Side-chain changes in a minibinder directed at bacterioferritin

Bacterioferritin is an iron-storage protein of bacteria. The site considered here combines a helical face, bearing both hydrophobic and basic side chains, with a neighbouring stretch of loop and short helix that includes several acidic residues.

The target sequence is: MAHTEPLELDQKALDRARQNLGDGAVTPSSGPYTEAIVRLLNDALATELVCVLRYKRHHFTAKGLASPAVADEFMVHANAEAGHGDRLAERIVQLGGEPDFHPDKLLARSHADYDESLDLKAMIKANLIAERVAVESYRQMVHLIGDKDPTTRRLLEEILSDEEEHADELSDLLES

The starting design, a helical minibinder of 69 residues, is: MSLTKEDAREIFDGLFSAVTEDNADKYKAILAKFGFTTEEDVYAFLQALLAAQTPEEFAEMVQEYARRK

The two are predicted to dock like this:
């Protein structure tokens, strides 16, 4: 037998929200997951920044290989990843966290994907692998967030959709 | 301090190489070669790498940063 709560607002939480102007957008119903959510968002931010730099490196390298259409696609993706990074950083700040841009944490991550091949197909494959990992990561984060932070969930869903599109585009390039 | 366009290009190529290799020590060593040894310097050059759309834009950003130091 299920016992259901009435669909009513919590008046005590509303009263507490009236009293605490220093917390900005963080209100009583935000907790207790905010710190854990900020950690997840900082991990996502680090991944996005690595992706920006990998796409930019491949863009400049592909231009040197006289492959302008693929080089342009890499820069379009780099700029999309930079946009994701900005949105993640903004949300971290809204949650009272501090966005982590330190290079040591960024540069500890991608060694398994390290391939300095000048082969264009290898670049497309490496980026597709990264996008597939990003898709899986964002999908898992959306599930973990659930009802705990609807605004963060919405942001992650939008980024997930973009990463799925990137993976599809790279898959098409690899098969062409 | 000042930074030539040639030095800025060497830094650009070297920092992207270090990022691709996941090598923070190489990143810092390249900056130190040109006199940039502080945490502020490390962050400033990373921001220039993230923002620049061309090697020339990177050079302009880091030359301006160097002039302010």
């Amino acid at each position: 037998m299920a016992h259901t709560e009435p669909l009513e607002l919590d008046q005590k939480a509303l009263d507490r929200a009236r009293q605490n102007l220093g917390d900005g957008a963080v209100t009583p119903s935000s907790g207790p997951y905010t710190e854990a959510i900020v950690r997840l968002l900082n991990d996502a931010l680090a991944t996005e920044l690595v992706c920006v730099l990998r796409y930019k490196r491949h863009h400049f390298t592909a231009k040197g290989l006289a492959s302008p259409a693929v080089a342009d696609e890499f820069m379009v993706h780099a700029n999309a990843e930079a946009g994701h990074g900005d949105r993640l950083a903004e949300r971290i700040v809204q949650l009272g966290g501090e966005p982590d841009f330190h290079p040591d944490k960024l540069l500890a991550r991608s060694h398994a994907d390290y391939d300095e091949s000048l082969d264009l197909k290898a670049m497309i494959k490496a980026n597709l692998i990264a996008e597939r990992v990003a898709v899986e990561s964002y999908r898992q984060m959306v599930h973990l967030i659930g009802d705990k932070d609807p605004t963060t969930r919405r942001l992650l869903e939008e980024i997930l959709s973009d990463e799925e599109e990137h993976a599809d585009e790279l898959s098409d390039l690899l098969e062409s | 301090m000042s930074l030539t366009k040639e030095d800025a290009r060497e830094i650009f190529d070297g920092l992207f190489s270090a990022v691709t290799e996941d090598n923070a020590d190489k990143y810092k060593a390249i900056l130190a070669k040109f006199g940039f040894t502080t945490e502020e310097d490390v962050y400033a050059f990373l921001q220039a790498l993230l923002a620049a759309q061309t090697p020339e834009e990177f050079a302009e950003m880091v030359q301006e940063y160097a002039r302010r130091k």

The structures and binding effects described below are plausible, but all are computed and none is measured. Each mutant is built on and compared with the working design, meaning the best design up to that point.

Introducing F16L and L46W is predicted to lower binding to the target. In the starting design, binder Phe16 in helix 1 lies against target Leu53, Lys56, Arg57 and Phe60, while binder Leu46 in helix 3 meets target Pro103. The mutant cannot be placed reliably. Losing a broad aromatic contact or forcing in a bulky indole could be responsible, but the two effects cannot be separated.

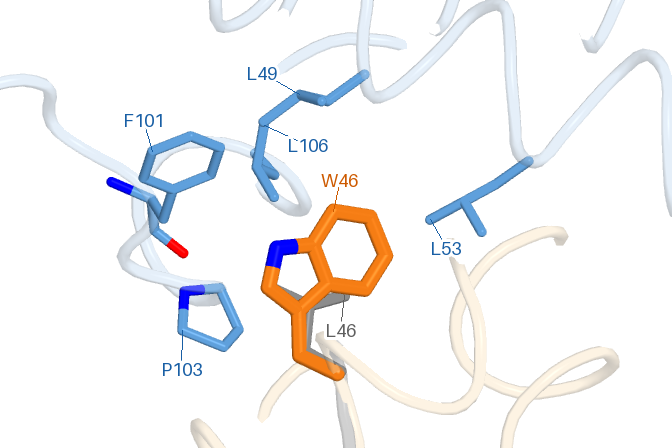
L46W is laid onto the earlier design's pose, with the old side chain in gray, the new one in orange and target Leu49, Leu53, Phe101, Pro103 and Leu106 in blue. The close-ups each come from a single predicted structure, whose polar contacts are dashed; a bond that most other predictions lack is treated as absent in the text.

Should the binder carry L46V alone, its affinity is expected to fall. Leucine reaches target Pro103, whereas the valine mutant has no dependable bound arrangement. Valine is shorter and less suited to a helix, so hydrophobic character alone appears insufficient here.

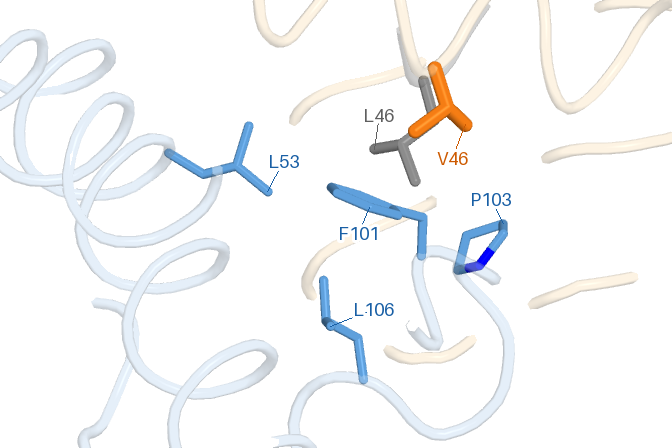
L46V is shown with target Leu53, Phe101, Pro103 and Leu106.

Set against the working design, the L49G mutant underperforms in predicted binding. Binder Leu49 makes a backbone hydrogen bond to target Lys56, and with glycine the binder's position becomes uncertain. Since glycine retains the backbone atoms, the likelier cause is a looser helix 3 or the loss of side-chain packing.

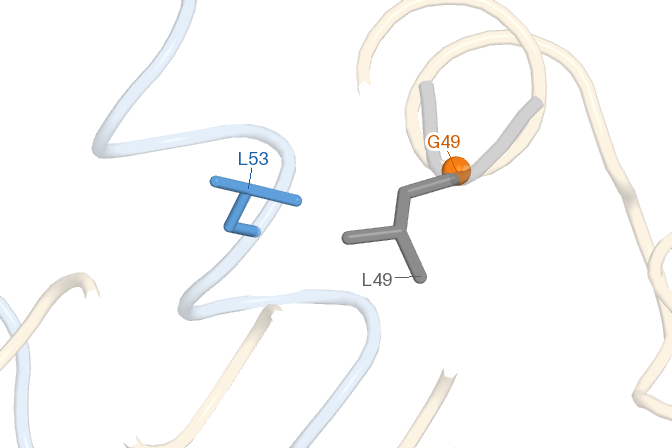
L49G is shown beside target Leu53.

For E21M with Q53I, the result is that modelled binding deteriorates sharply. Binder Glu21 rests on target Tyr114, and binder Gln53, in a loop, hydrogen bonds to target Asn79. Isoleucine has no polar side-chain group to offer, but no credible complex emerges from which to apportion the loss between the changes.

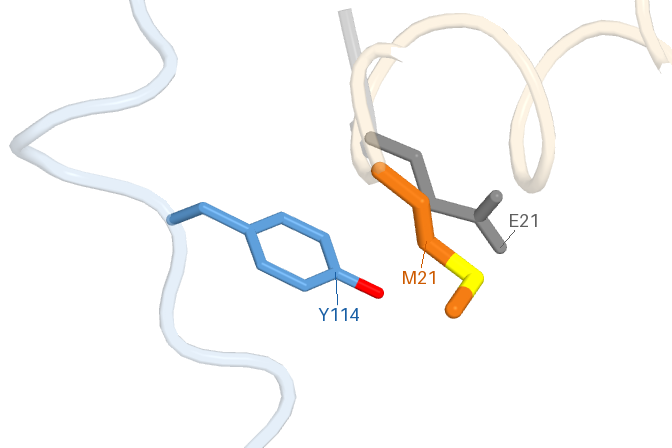
E21M is laid onto the earlier design's pose beside target Tyr114.

What E39R does to predicted binding is reduce it greatly. Binder Glu39, in helix 3, has no consistent contact with the target in the starting design, and the arginine mutant finds no clear placement. The contacts do not explain the cost of this charge reversal.

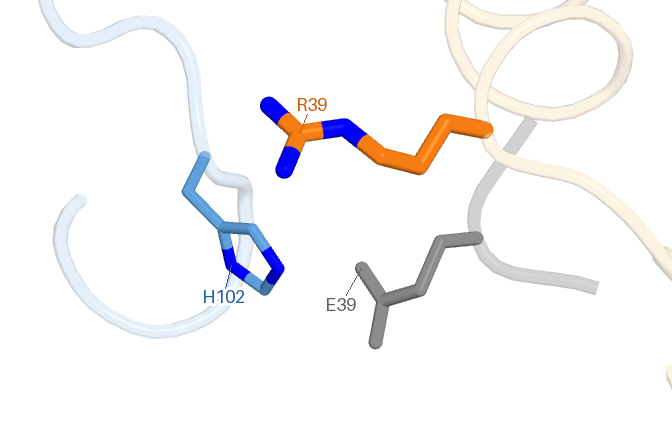
E39R is laid onto the earlier design's pose near target His102.

Introducing D22L and L46F is predicted to raise binding, and this mutant becomes the working design. In a binder loop, Asp22 against target Ser110 gives way to Leu22 against the hydrophobic target Val50. Binder Phe46 keeps the contact with target Pro103 and extends to Leu53 and Leu106. Both changes plausibly bury more nonpolar surface, though neither can be credited alone.

The surrounding interface also shifts. Binder Thr20 leaves target Tyr114 to lie against target Arg54 and hydrogen bond to Arg57. Binder Gln53 loses its bond to target Asn79, and binder Glu39 comes near the similarly charged target Asp104.

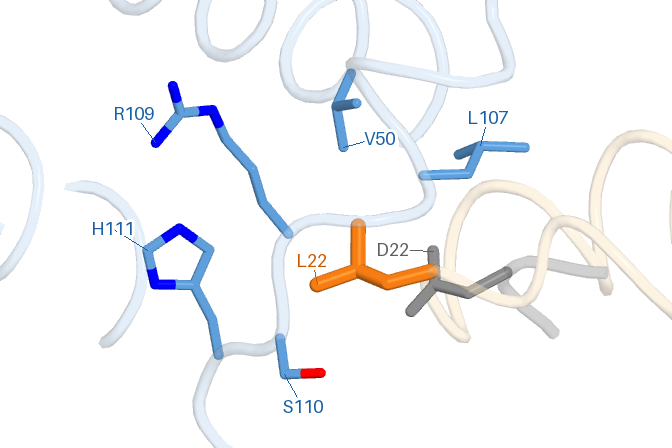
D22L is shown with target Val50, Leu107, Arg109, Ser110 and His111.

Should the binder carry V19W, its computed affinity falls. Binder Val19, in helix 1, sits against target Val50, Leu53 and Leu107, and tryptophan keeps these neighbours while adding Pro103 and Leu106. Wider contact is therefore no guarantee of improvement. The large ring may crowd a space that valine already fills well.

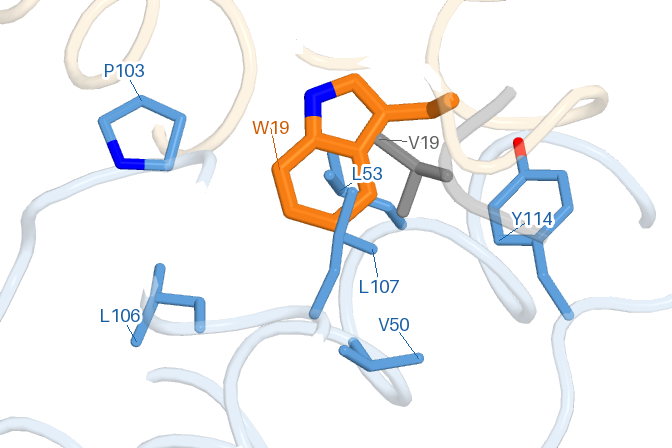
V19W is shown among target Val50, Leu53, Pro103, Leu106, Leu107 and Tyr114.

The mutant combining F12W and L22M stands below the working design in predicted binding. Binder Trp12, in helix 1, meets target Phe60 as phenylalanine does, and binder Met22 adds target Leu107 to the Val50 contact. Binder Phe16, however, loses touch with target Phe60. The larger ring may disturb that shared packing, although a cost from methionine cannot be excluded.

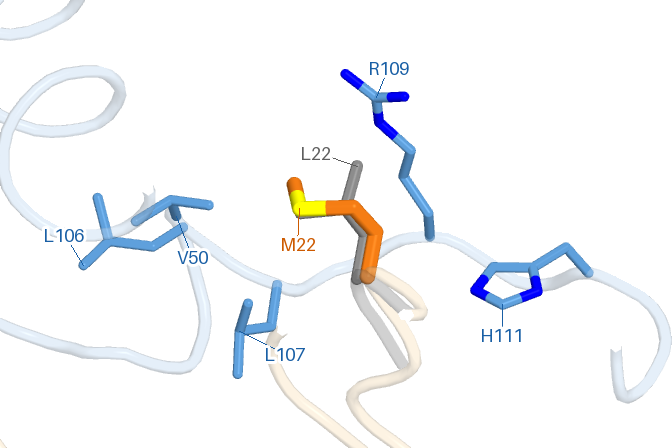
L22M is shown with target Val50, Leu106, Leu107, Arg109 and His111.

The upshot of S17E is that modelled binding holds about steady, and the change is not kept. Binder Ser17, in helix 1, only grazes target Arg57. Glutamate lies along that arginine but also approaches target Glu116, so the added contact may be offset by repulsion.

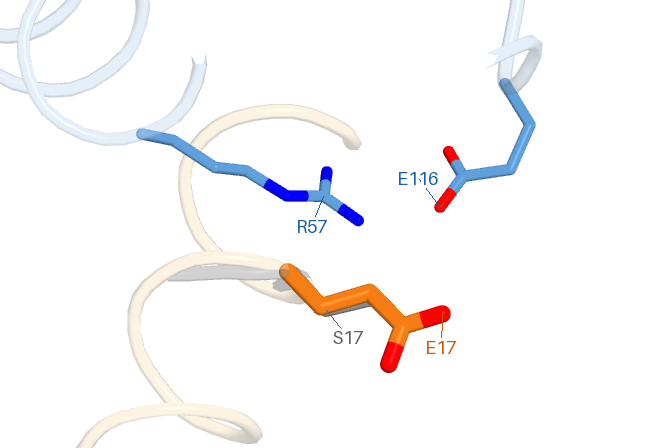
S17E is shown with target Arg57 and Glu116.

What F12M does to predicted binding is improve it, and the change is carried forward. Both the old and new side chains lie against target Phe60, so the contacts alone give no reason. A flexible methionine may simply settle against that ring more comfortably than a rigid aromatic group does.

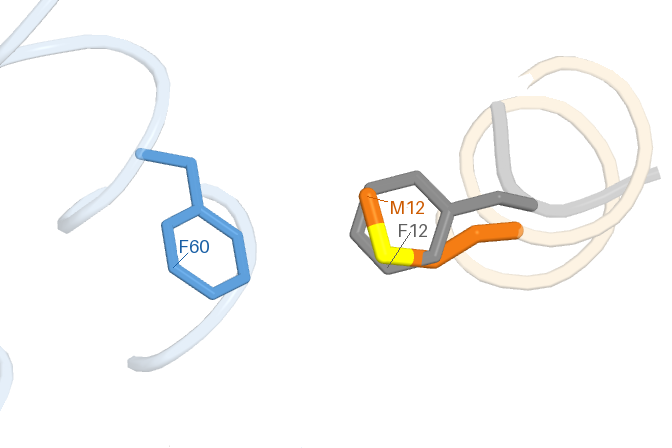
F12M is shown beside target Phe60.

Introducing N23V is expected to lower binding severely. Binder Asn23, in the loop after helix 1, makes only glancing contact with target Leu107, yet the valine mutant has no trustworthy docked structure. So light a contact does not account for the loss. The loop may depend on asparagine's hydrogen bonding, or on a backbone shape that branched valine adopts poorly.

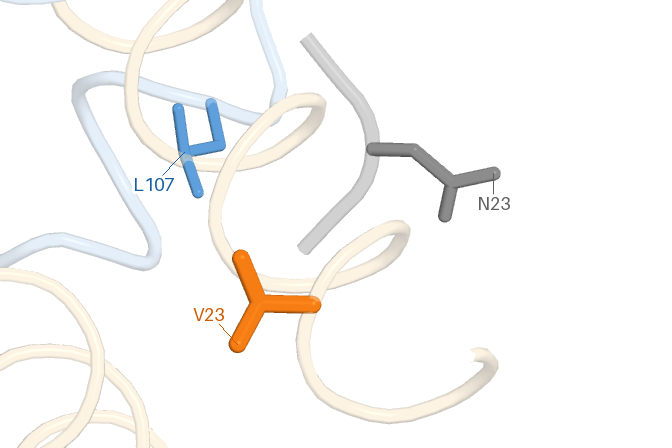
N23V is laid onto the earlier design's pose next to target Leu107.

Should the binder carry F46K, its affinity is predicted to fall steeply. In the working design, binder Phe46 occupies a hydrophobic patch formed by target Leu49, Leu53, Pro103 and Leu106. With lysine, the binding mode is unresolved, probably because a charge is costly to bury among these residues and the ring's packing is gone.

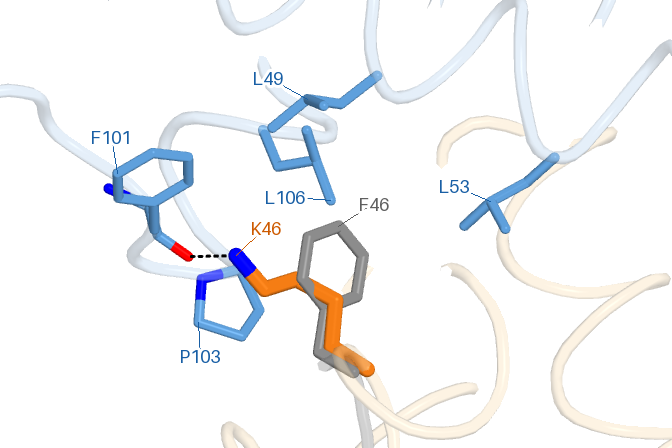
F46K is shown with target Leu49, Leu53, Phe101, Pro103 and Leu106.

In predicted binding, the V42R mutant far outperforms the working design, which it replaces. Binder Val42, in helix 3, touches target Pro103, whereas arginine reaches target Asp104, lies against it and forms a salt bridge. Binder Glu39 gains packing and a backbone hydrogen bond with target His102, and binder Phe46 gains target Phe101. The charge pair is the likely source of the benefit, and it may also ease the repulsion between binder Glu39 and target Asp104.

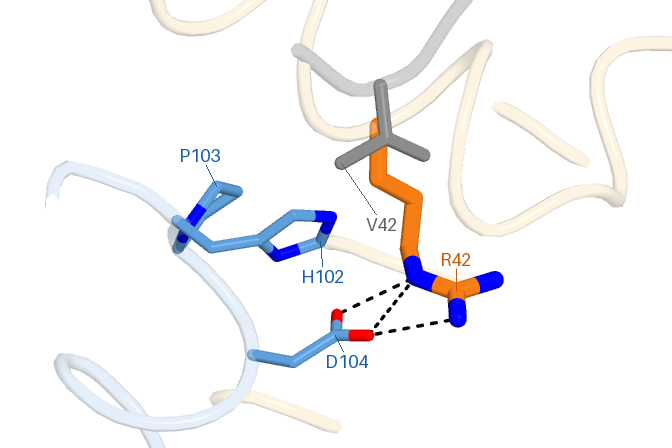
V42R is shown with target His102, Pro103 and Asp104.

For Y43F with T54S, the finding is that computed binding stays much the same, and neither change is retained. Binder Phe43, in helix 3, meets target Phe101 and His102 just as tyrosine does, and binder loop residue 54 only brushes target Phe60 in either form. Binder Phe46 loses its contact with target Phe101 without evident cost. The tyrosine hydroxyl and threonine methyl seem dispensable.

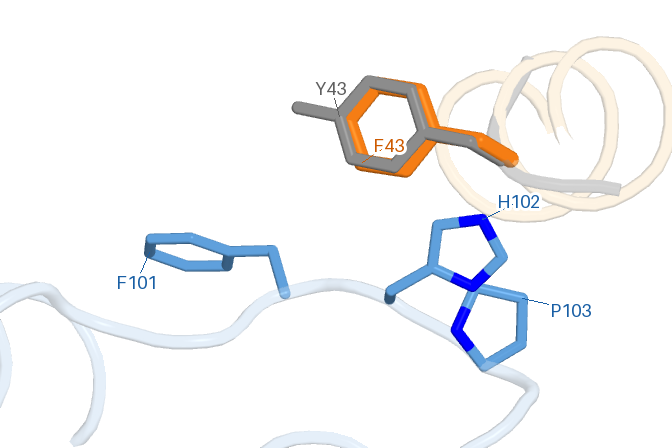
Y43F is shown with target Phe101, His102 and Pro103.

What R42K and F46P together do to modelled binding is reduce it drastically. Binder Lys42, though still positive, makes no salt bridge to target Asp104 and scarcely reaches Pro103. Binder Pro46 retains only target Pro103 from the whole hydrophobic patch. Binder Glu39 trades its packing and backbone bond with target His102 for a different hydrogen bond to that residue, and moves away from target Asp104. Proline probably distorts helix 3, so this mutant cannot show whether lysine alone would serve.

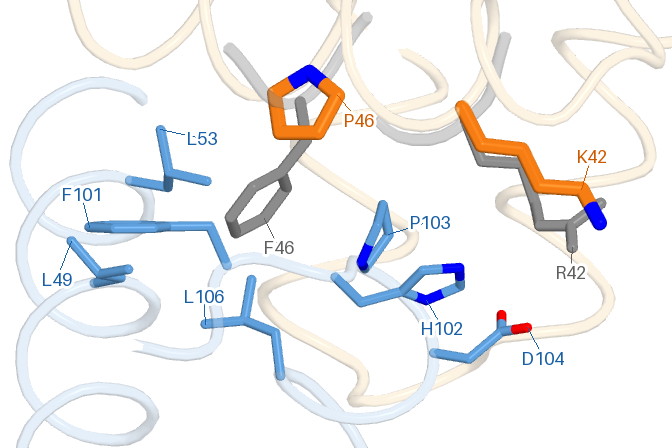
F46P and R42K are shown with target Leu49, Leu53, Phe101, His102, Pro103, Asp104 and Leu106.

Introducing R42Y and L49Y is predicted to lower binding by a wide margin. The first change removes the charged partner of target Asp104. The second enlarges binder Leu49, which rests on target Leu53 and makes a backbone hydrogen bond to Lys56. No convincing complex is obtained, and both the lost charge and crowding could contribute.

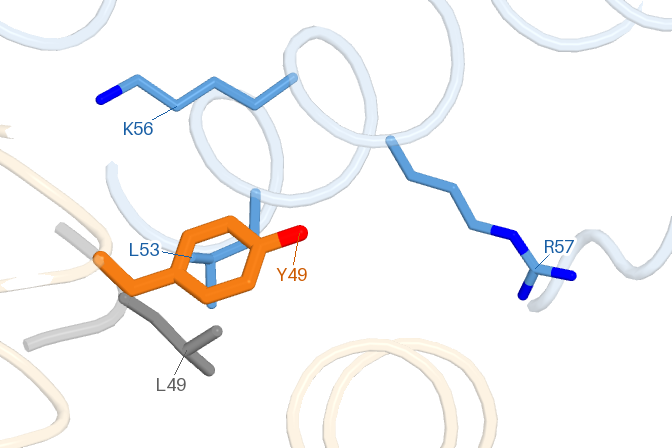
L49Y is shown with target Leu53, Lys56 and Arg57.

Should the binder carry R42Y alone, its affinity is expected to fall. Tyrosine loses the salt bridge with target Asp104 and only skims Pro103, while binder Glu39 and Tyr43 both lose their hold on target His102. Size thus appears to be no substitute for arginine's charge and reach. The loss is smaller than in the preceding double mutant, which suggests that L49Y adds a penalty there.

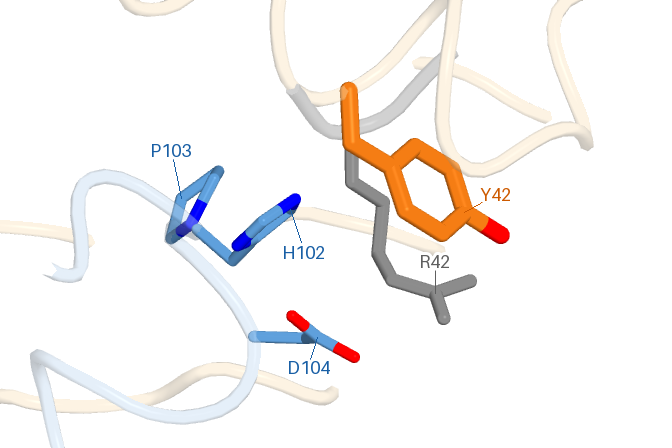
R42Y is shown with target His102, Pro103 and Asp104.

The best design overall carries F12M, D22L, V42R and L46F. It is predicted to bind far better than the starting design, and its interface is modelled with confidence.

Its sequence is: MSLTKEDAREIMDGLFSAVTELNADKYKAILAKFGFTTEEDRYAFFQALLAAQTPEEFAEMVQEYARRK

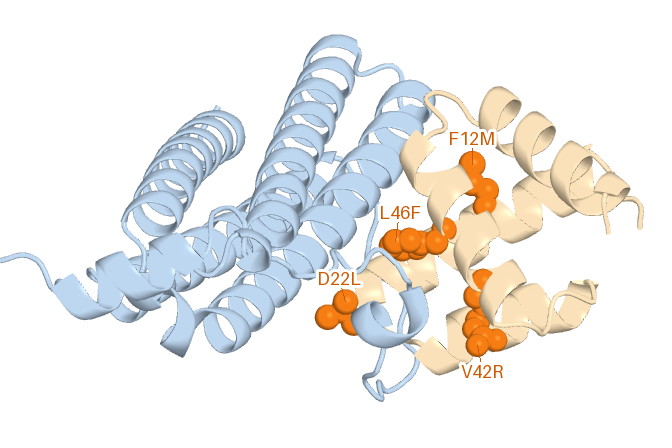
The whole final complex is shown with the target in pale blue, the binder in pale orange and the side chains that differ from the start as orange spheres.

The predictions favour a binder that covers this target's hydrophobic patch and pairs a charge at its edge. In helix 3, this means phenylalanine at position 46, against target Leu49, Leu53, Phe101, Pro103 and Leu106, and arginine at position 42, facing target Asp104. Binder Leu49 and Leu50 add packing on target Leu53 and backbone hydrogen bonds to Lys56. Position 43 appears to accept either tyrosine or phenylalanine, while position 39 is better left as glutamate than reversed to arginine.

Along helix 1 and its following loop, the favoured arrangement has binder Met12 on target Phe60, binder Phe16 across the target helix, and the compact binder Val19 beside Leu22 on target Val50. The benefit of Leu22 is seen only together with Phe46. Polar residues complete this side, with binder Thr20 hydrogen bonded to target Arg57 and binder Asn23, in the final model, to target Asp113.

The predictions argue against a short or charged side chain at binder position 46, glycine or tyrosine at 49, tyrosine at 42, valine at 23 and tryptophan at 19. Tryptophan at 12 or 46 and proline at 46 are also suspect, though seen only in double mutants, as is the joint replacement of Glu21 and Gln53 with hydrophobic residues. Side chains matched to their surroundings in size and charge are favoured over added bulk alone.